# A minibinder for an XRE-family helix-turn-helix transcriptional regulator from Nitrobacteraceae

Target sequence: MAKPDLKVKFGMRIRGLREALGMTQDELAEKIGRGVDTVSNIERGVYGTPIDVAGRIAAALKVNLSELFSFDDEAQPAAGREHRRIVQSLTAILNGLDMKSLLAIKEVIEASVKLAGRRSGRSHR

Starting binder sequence: SEEEREKIELLKDALEVLRAIRKAMRILREKLEELEESGEEEGEEEEEEIESIKKLLKLLEEFQEDVEAFLEENYSPEEIAAAKAMEQ

All structures and binding outcomes described here were predicted by computation, and none was tested by experiment.

## 1. A20->G and A24->P

Predicted binding to the target, given A20->G and A24->P in the binder's first helix, dropped sharply. In the starting design, A20 lay against target E107 and V108, and A24 against target A104. The variant could not be placed on the target with confidence. Glycine and proline both tend to destabilize the middle of a helix, so either may have disturbed this binding surface. The starting design remained the parent sequence, the best design so far and the basis for the next step.

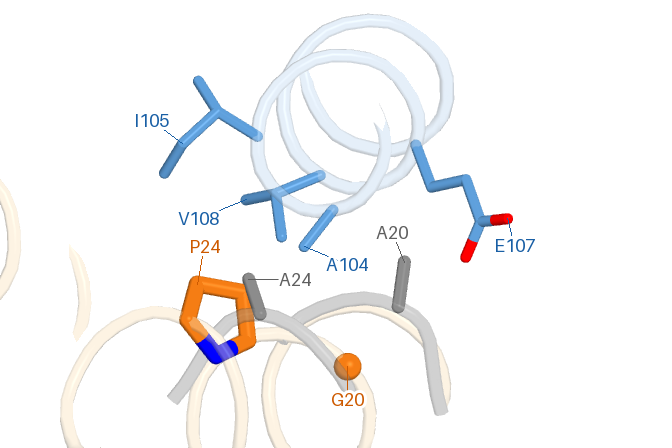
A20->G and A24->P near target A104, I105, E107 and V108, with old side chains in gray, new ones in orange and target residues in blue. Here and below, any dashes link polar atoms that lie close in one sampled model; the text counts only contacts that most of the models share.

## 2. K23->Y and I27->H

K23->Y with I27->H, both in the first helix, was a probable impairment. Binder K23 had formed a salt bridge with target E107, whereas the tyrosine rested against A104. H27 preserved the isoleucine's contacts with target K100 and S101 and added a hydrogen bond to S101. The new contacts may have been poor compensation for the lost charge pair, although the two replacements were not tested separately. Neither was kept.

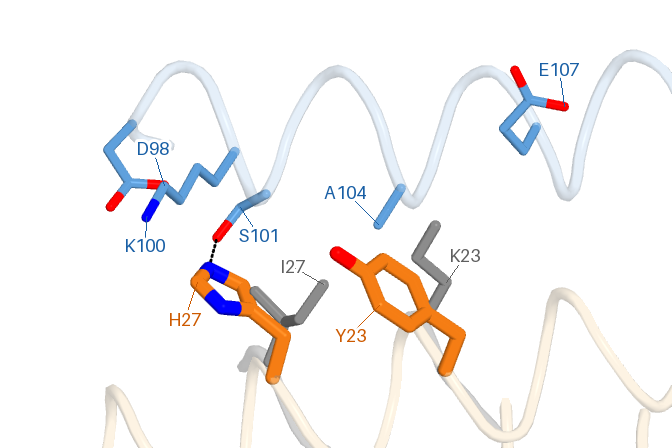
K23->Y and I27->H with target K100, S101, A104 and E107.

## 3. L60->I

With L60->I in its second helix, the binder was predicted to bind much as before. The leucine only grazed target I105 and V108, and the isoleucine grazed I105 alone. Exchanging hydrophobic side chains of equal size probably mattered little where contact was so light. The parent sequence retained L60.

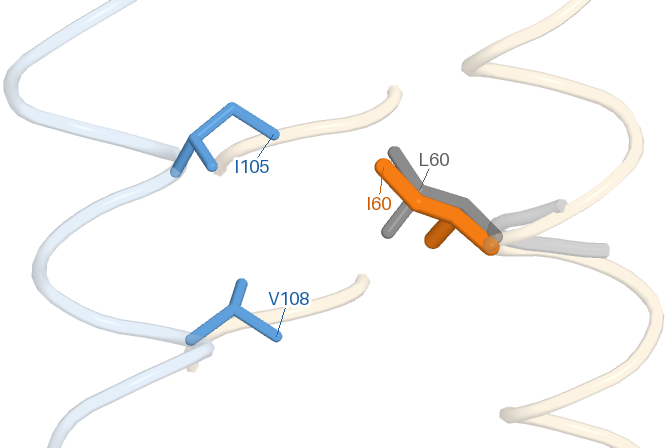
L60->I beside target I105 and V108.

## 4. I27->D

The I27->D form of the binder was predicted to grip the target far less tightly. Binder I27 had leaned on target K100 and S101, but with aspartate no reliable arrangement of the complex emerged. A neighboring lysine was thus no guarantee that an acid would help. Aspartate offers little nonpolar surface, is costly to remove from water and favors helices poorly, any of which could explain the result. I27 stayed.

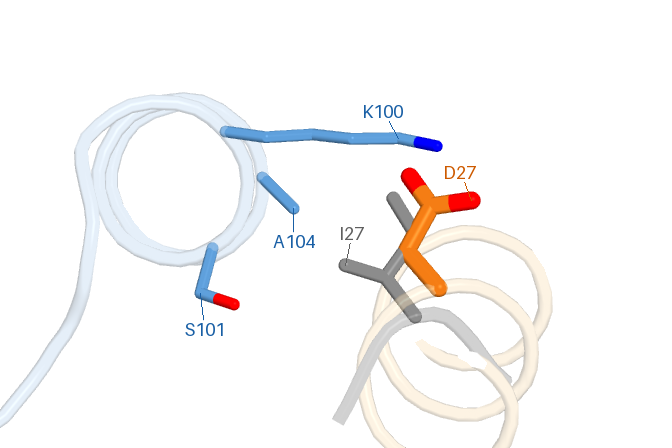
I27->D near target K100, S101 and A104.

## 5. L28->F

Computed binding fell with L28->F in the first helix. The leucine had made only glancing contact with target L97, S101 and I105. Phenylalanine pressed more fully against S101 and I105, but binder L56 lost its own contact with I105. The ring seems to have gained its place at a neighbor's expense, and it was not carried forward.

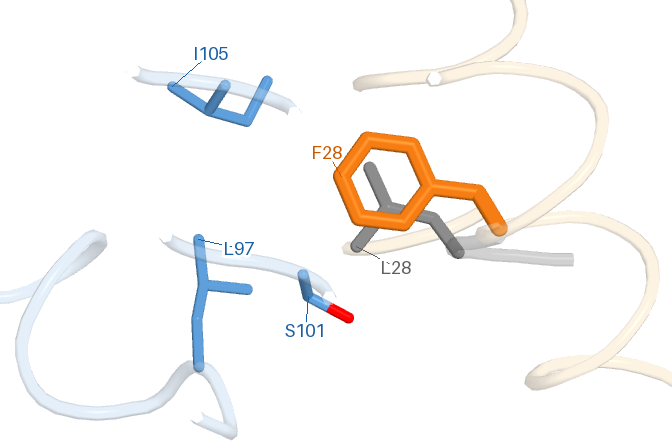
L28->F with target L97, S101 and I105.

## 6. D13->W

D13->W in the first helix was a probable impairment, and a large one. Binder D13 lay against target K114, L115 and R118 and formed salt bridges with both basic residues. The tryptophan variant yielded no dependable model of the complex. Removing a charge that served two partners was a likely cause, perhaps compounded by the bulk of the ring. The parent sequence was unchanged.

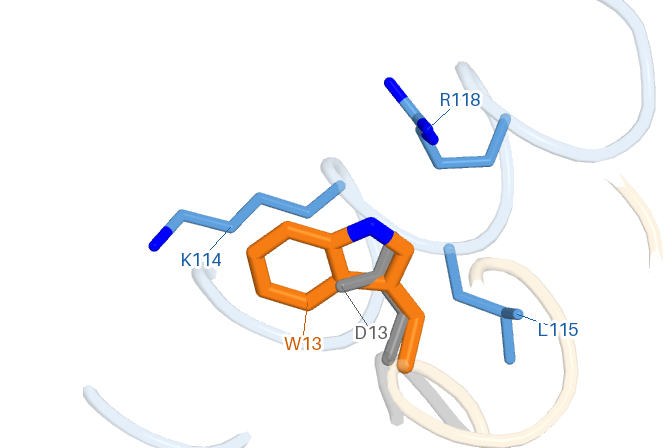
D13->W facing target K114, L115 and R118.

## 7. E6->Q and D13->H

Once E6->Q and D13->H were introduced, the binder was predicted to bind much more loosely. E6, early in the first helix, had only brushed target R118, while D13 had paired with K114 and R118. The variant's position on the target was left uncertain. Both replacements withdrew negative charge from this basic patch. The previous step suggested that losing D13 could have been enough, but a contribution from E6 could not be excluded. Both were discarded.

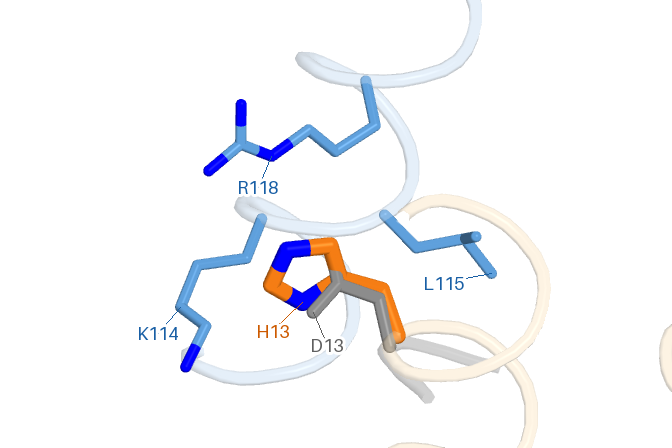
D13->H, one of the two replacements, near target K114, L115 and R118.

## 8. L10->Q

The L10->Q form was expected to grip the target about as tightly as the parent sequence. At this first-helix position, leucine and glutamine both lay against target R118 and R119. Arginine combines a nonpolar stem with a charged tip, which may explain why either kind of neighbor was acceptable. With no clear gain, L10 was retained.

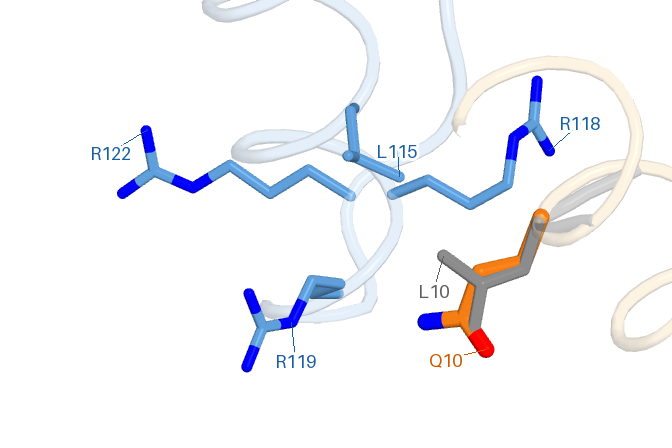
L10->Q among target L115, R118, R119 and R122.

## 9. E9->R and L56->Q

Predicted binding dropped steeply given E9->R in the first helix and L56->Q in the second. Binder E9 had rested against target R118, and L56 against the hydrophobic group of I93, L97 and I105. No trustworthy bound structure was obtained for the variant. Arginine could have repelled R118, and glutamine would have put a polar amide on a nonpolar surface. The blame could not be divided, and neither replacement was kept.

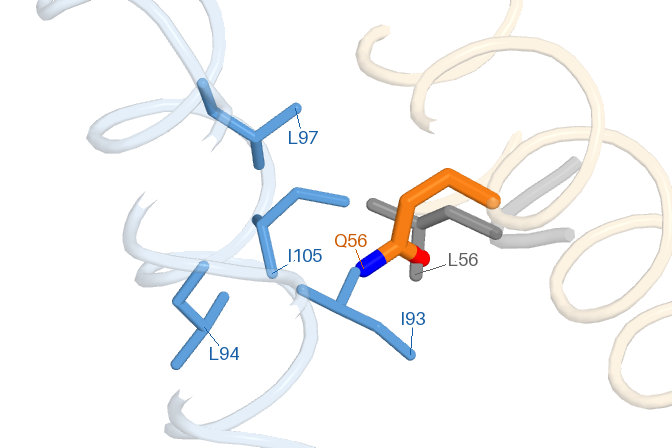
L56->Q, one of the two replacements, with target I93, L94, L97 and I105.

## 10. E9->L and K31->R

E9->L with K31->R, both in the first helix, was a probable improvement. L9 lay against target R118 as the glutamate had, presumably using the arginine's nonpolar stem. R31 maintained the lysine's salt bridge with target D98 and also nestled against that residue. Elsewhere, binder S52 gained contact with target I93 and binder L60 with V108, while binder A20 lost touch with E107.

These distant changes suggested a small resettling of the whole interface, and the gain could not be assigned to either replacement alone. Both entered the parent sequence.

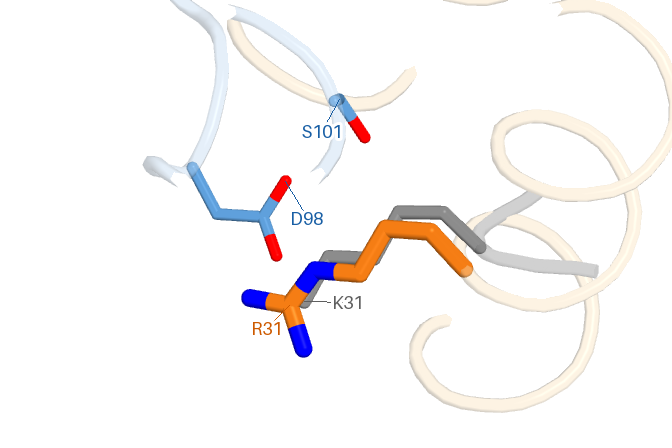
K31->R, one of the two replacements, near target D98 and S101.

## 11. D13->L and R31->K

With D13->L and the reversion R31->K, the binder was predicted to bind far more loosely. L13 still touched target K114, L115 and R118, but both salt bridges were gone, and neighboring binder A14 lost contact with L115. K31 kept the salt bridge to target D98 without the arginine's additional packing.

Although the reversion may have contributed, tryptophan, histidine and now leucine at position 13 had each accompanied a large predicted loss. This pointed to a need for the negative charge, which shape alone did not satisfy. D13 and R31 stayed.

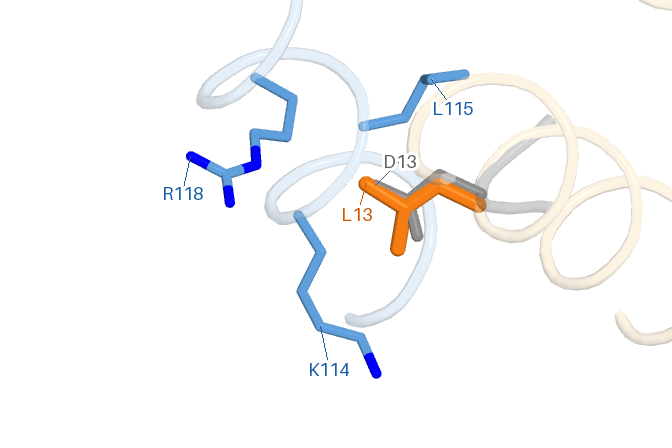
D13->L, one of the two replacements, against target K114, L115 and R118.

## 12. L56->M

The L56->M form of the binder was predicted to grip the target more tightly. Leucine had contacted target I93, L97 and I105, and methionine held on to I93 and I105 while giving up L97. Along the same second helix, binder S52 gained contact with target G96 and binder L60 with I105. The flexible, unbranched methionine may have let this helix settle more closely while keeping the site hydrophobic. M56 joined L9 and R31 in the parent sequence.

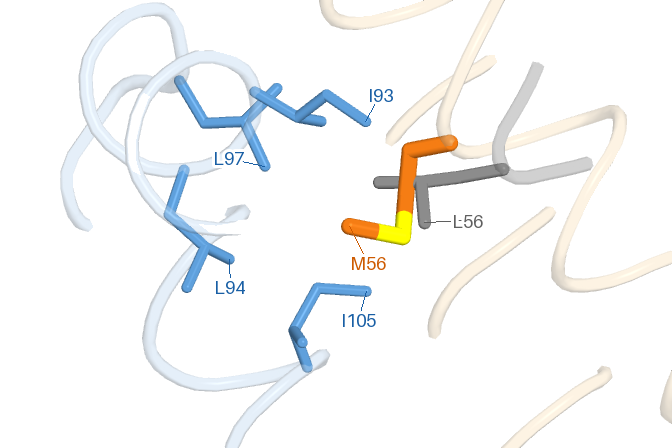
L56->M with target I93, L94, L97 and I105.

## 13. I27->S and E49->N

Modelled binding declined given I27->S and E49->N. S27 kept the isoleucine's contact with target K100 and formed a hydrogen bond to S101. In the second helix, N49 removed a like-charge approach to target D98 and lay against G96. Binder A20 also gained contact with target E107, and binder L28 with L97 and S101.

Against these gains, binder R31 lost its salt bridge with D98, and binder S52 lost its hydrogen bond to the backbone of target I93. Those losses may have dominated. As in step 2, a new hydrogen bond to S101 came with no overall benefit. Neither replacement was adopted.

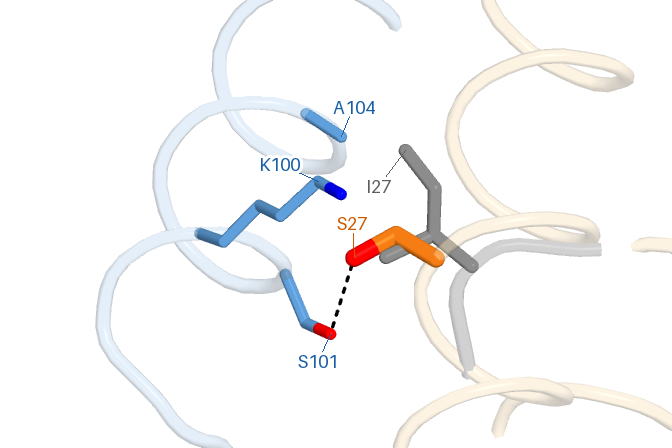
I27->S, one of the two replacements, near target K100, S101 and A104.

## 14. A24->V and L28->A

A24->V with L28->A was a probable impairment of large size. Binder A24 had sat against target A104, and L28 had lightly touched L97, S101 and I105. The variant had no convincingly defined binding position. Branched valine may have crowded the close approach to A104, while alanine at 28 may have left a gap. Together with steps 1 and 5, this suggested that both original side chains were well suited to their places, and both remained.

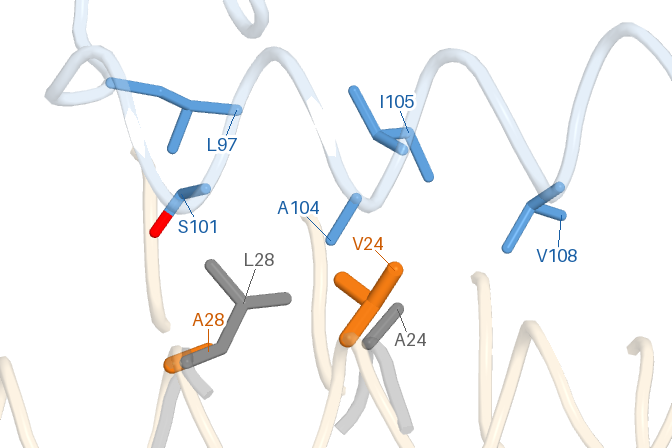
A24->V and L28->A with target L97, S101, A104, I105 and V108.

## 15. L9->Y and M56->W

Once L9->Y and M56->W were made, the binder was expected to bind much more loosely. Y9 lay against target R118, as leucine had. W56 kept the methionine's contacts with target I93 and I105, reached L94 and L97, and formed a hydrogen bond to the I93 backbone. However, binder S52 lost both its packing and its hydrogen bond with I93, and binder K55 lost contact with I93 too.

The large ring plausibly pushed its neighbors off the target, though the tyrosine's share was unknown. The parent sequence kept L9 and M56.

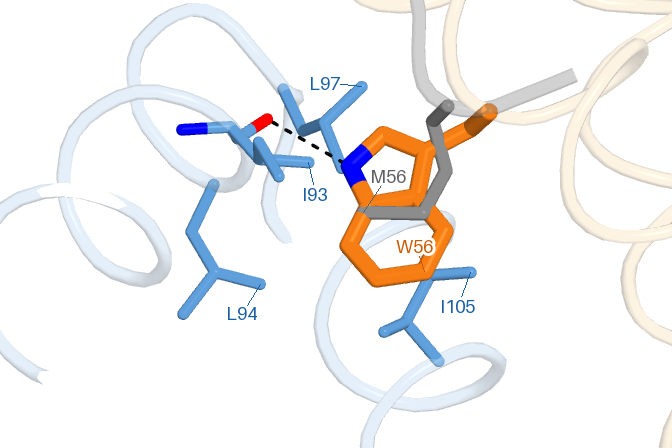
M56->W, one of the two replacements, with target I93, L94, L97 and I105.

## 16. E40->D

The E40->D form was predicted to grip the target about as tightly as the parent sequence. This position lay in a binder loop, where neither acid made lasting contact with the target. Shortening the side chain while preserving its charge presumably left the interface alone. E40 was retained.

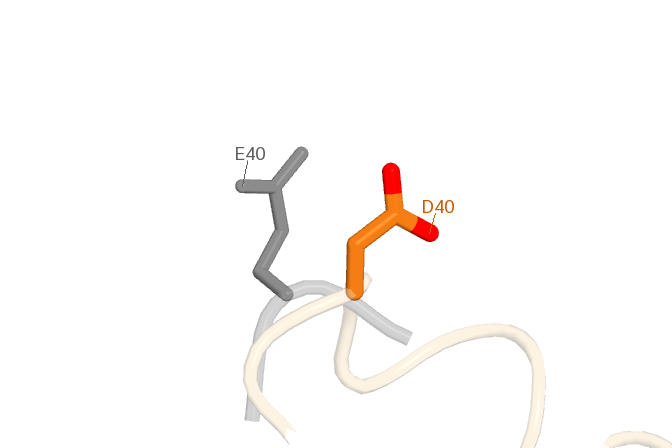
E40->D, with no target residue close enough to be drawn.

## The best design and the target's preferences

The best design came from step 12 and carried E9->L, K31->R and L56->M. Its interface was modelled with confidence, and its predicted binding was far better than that of the starting design.

Final binder sequence: SEEEREKILLLKDALEVLRAIRKAMRILRERLEELEESGEEEGEEEEEEIESIKKMLKLLEEFQEDVEAFLEENYSPEEIAAAKAMEQ

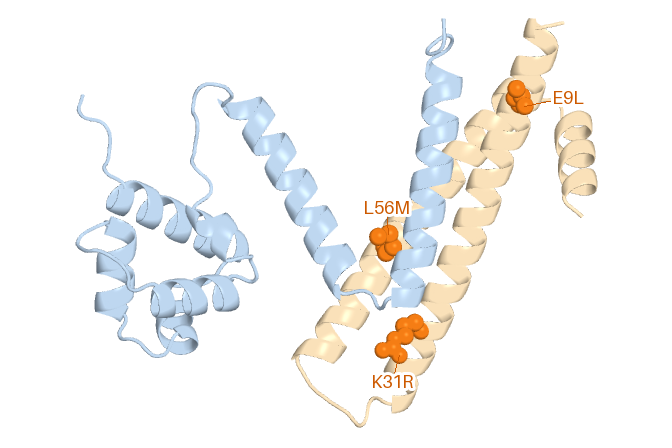
The whole final complex, with the target in pale blue, the binder in pale orange and side chains that differ from the start as orange spheres.

The predictions favored a binder that matched the target's charges along the first helix. D13, bridging target K114 and R118, had the strongest support, and E6 and E16 added salt bridges to the same basic patch. Farther along, K23 paired with target E107 and R31 with D98. Leucine at 9 was favored in combination with R31.

Between these charges, the favored surface was nonpolar and closely fitted. Binder A14, V17, A20, I21 and A24 covered target L115, A111, V108 and A104, with alanine preferred at 20 and 24 over the replacements tried. Isoleucine at 27 and leucine at 28 were likewise unsurpassed. On the second helix, the predictions favored flexible, hydrophobic methionine at 56 against target I93 and I105, with S52 hydrogen-bonded to the I93 backbone and L60, F63 and F70 extending the contact. Positions 10, 40 and 60 tolerated the modest changes tried.

The predictions argued against removing the charge at 13, placing an acid at 27 or putting helix breakers in the binding face. They also disfavored variants with aromatic rings at 28 or 56, where the new side chain gained contacts while its neighbors lost theirs.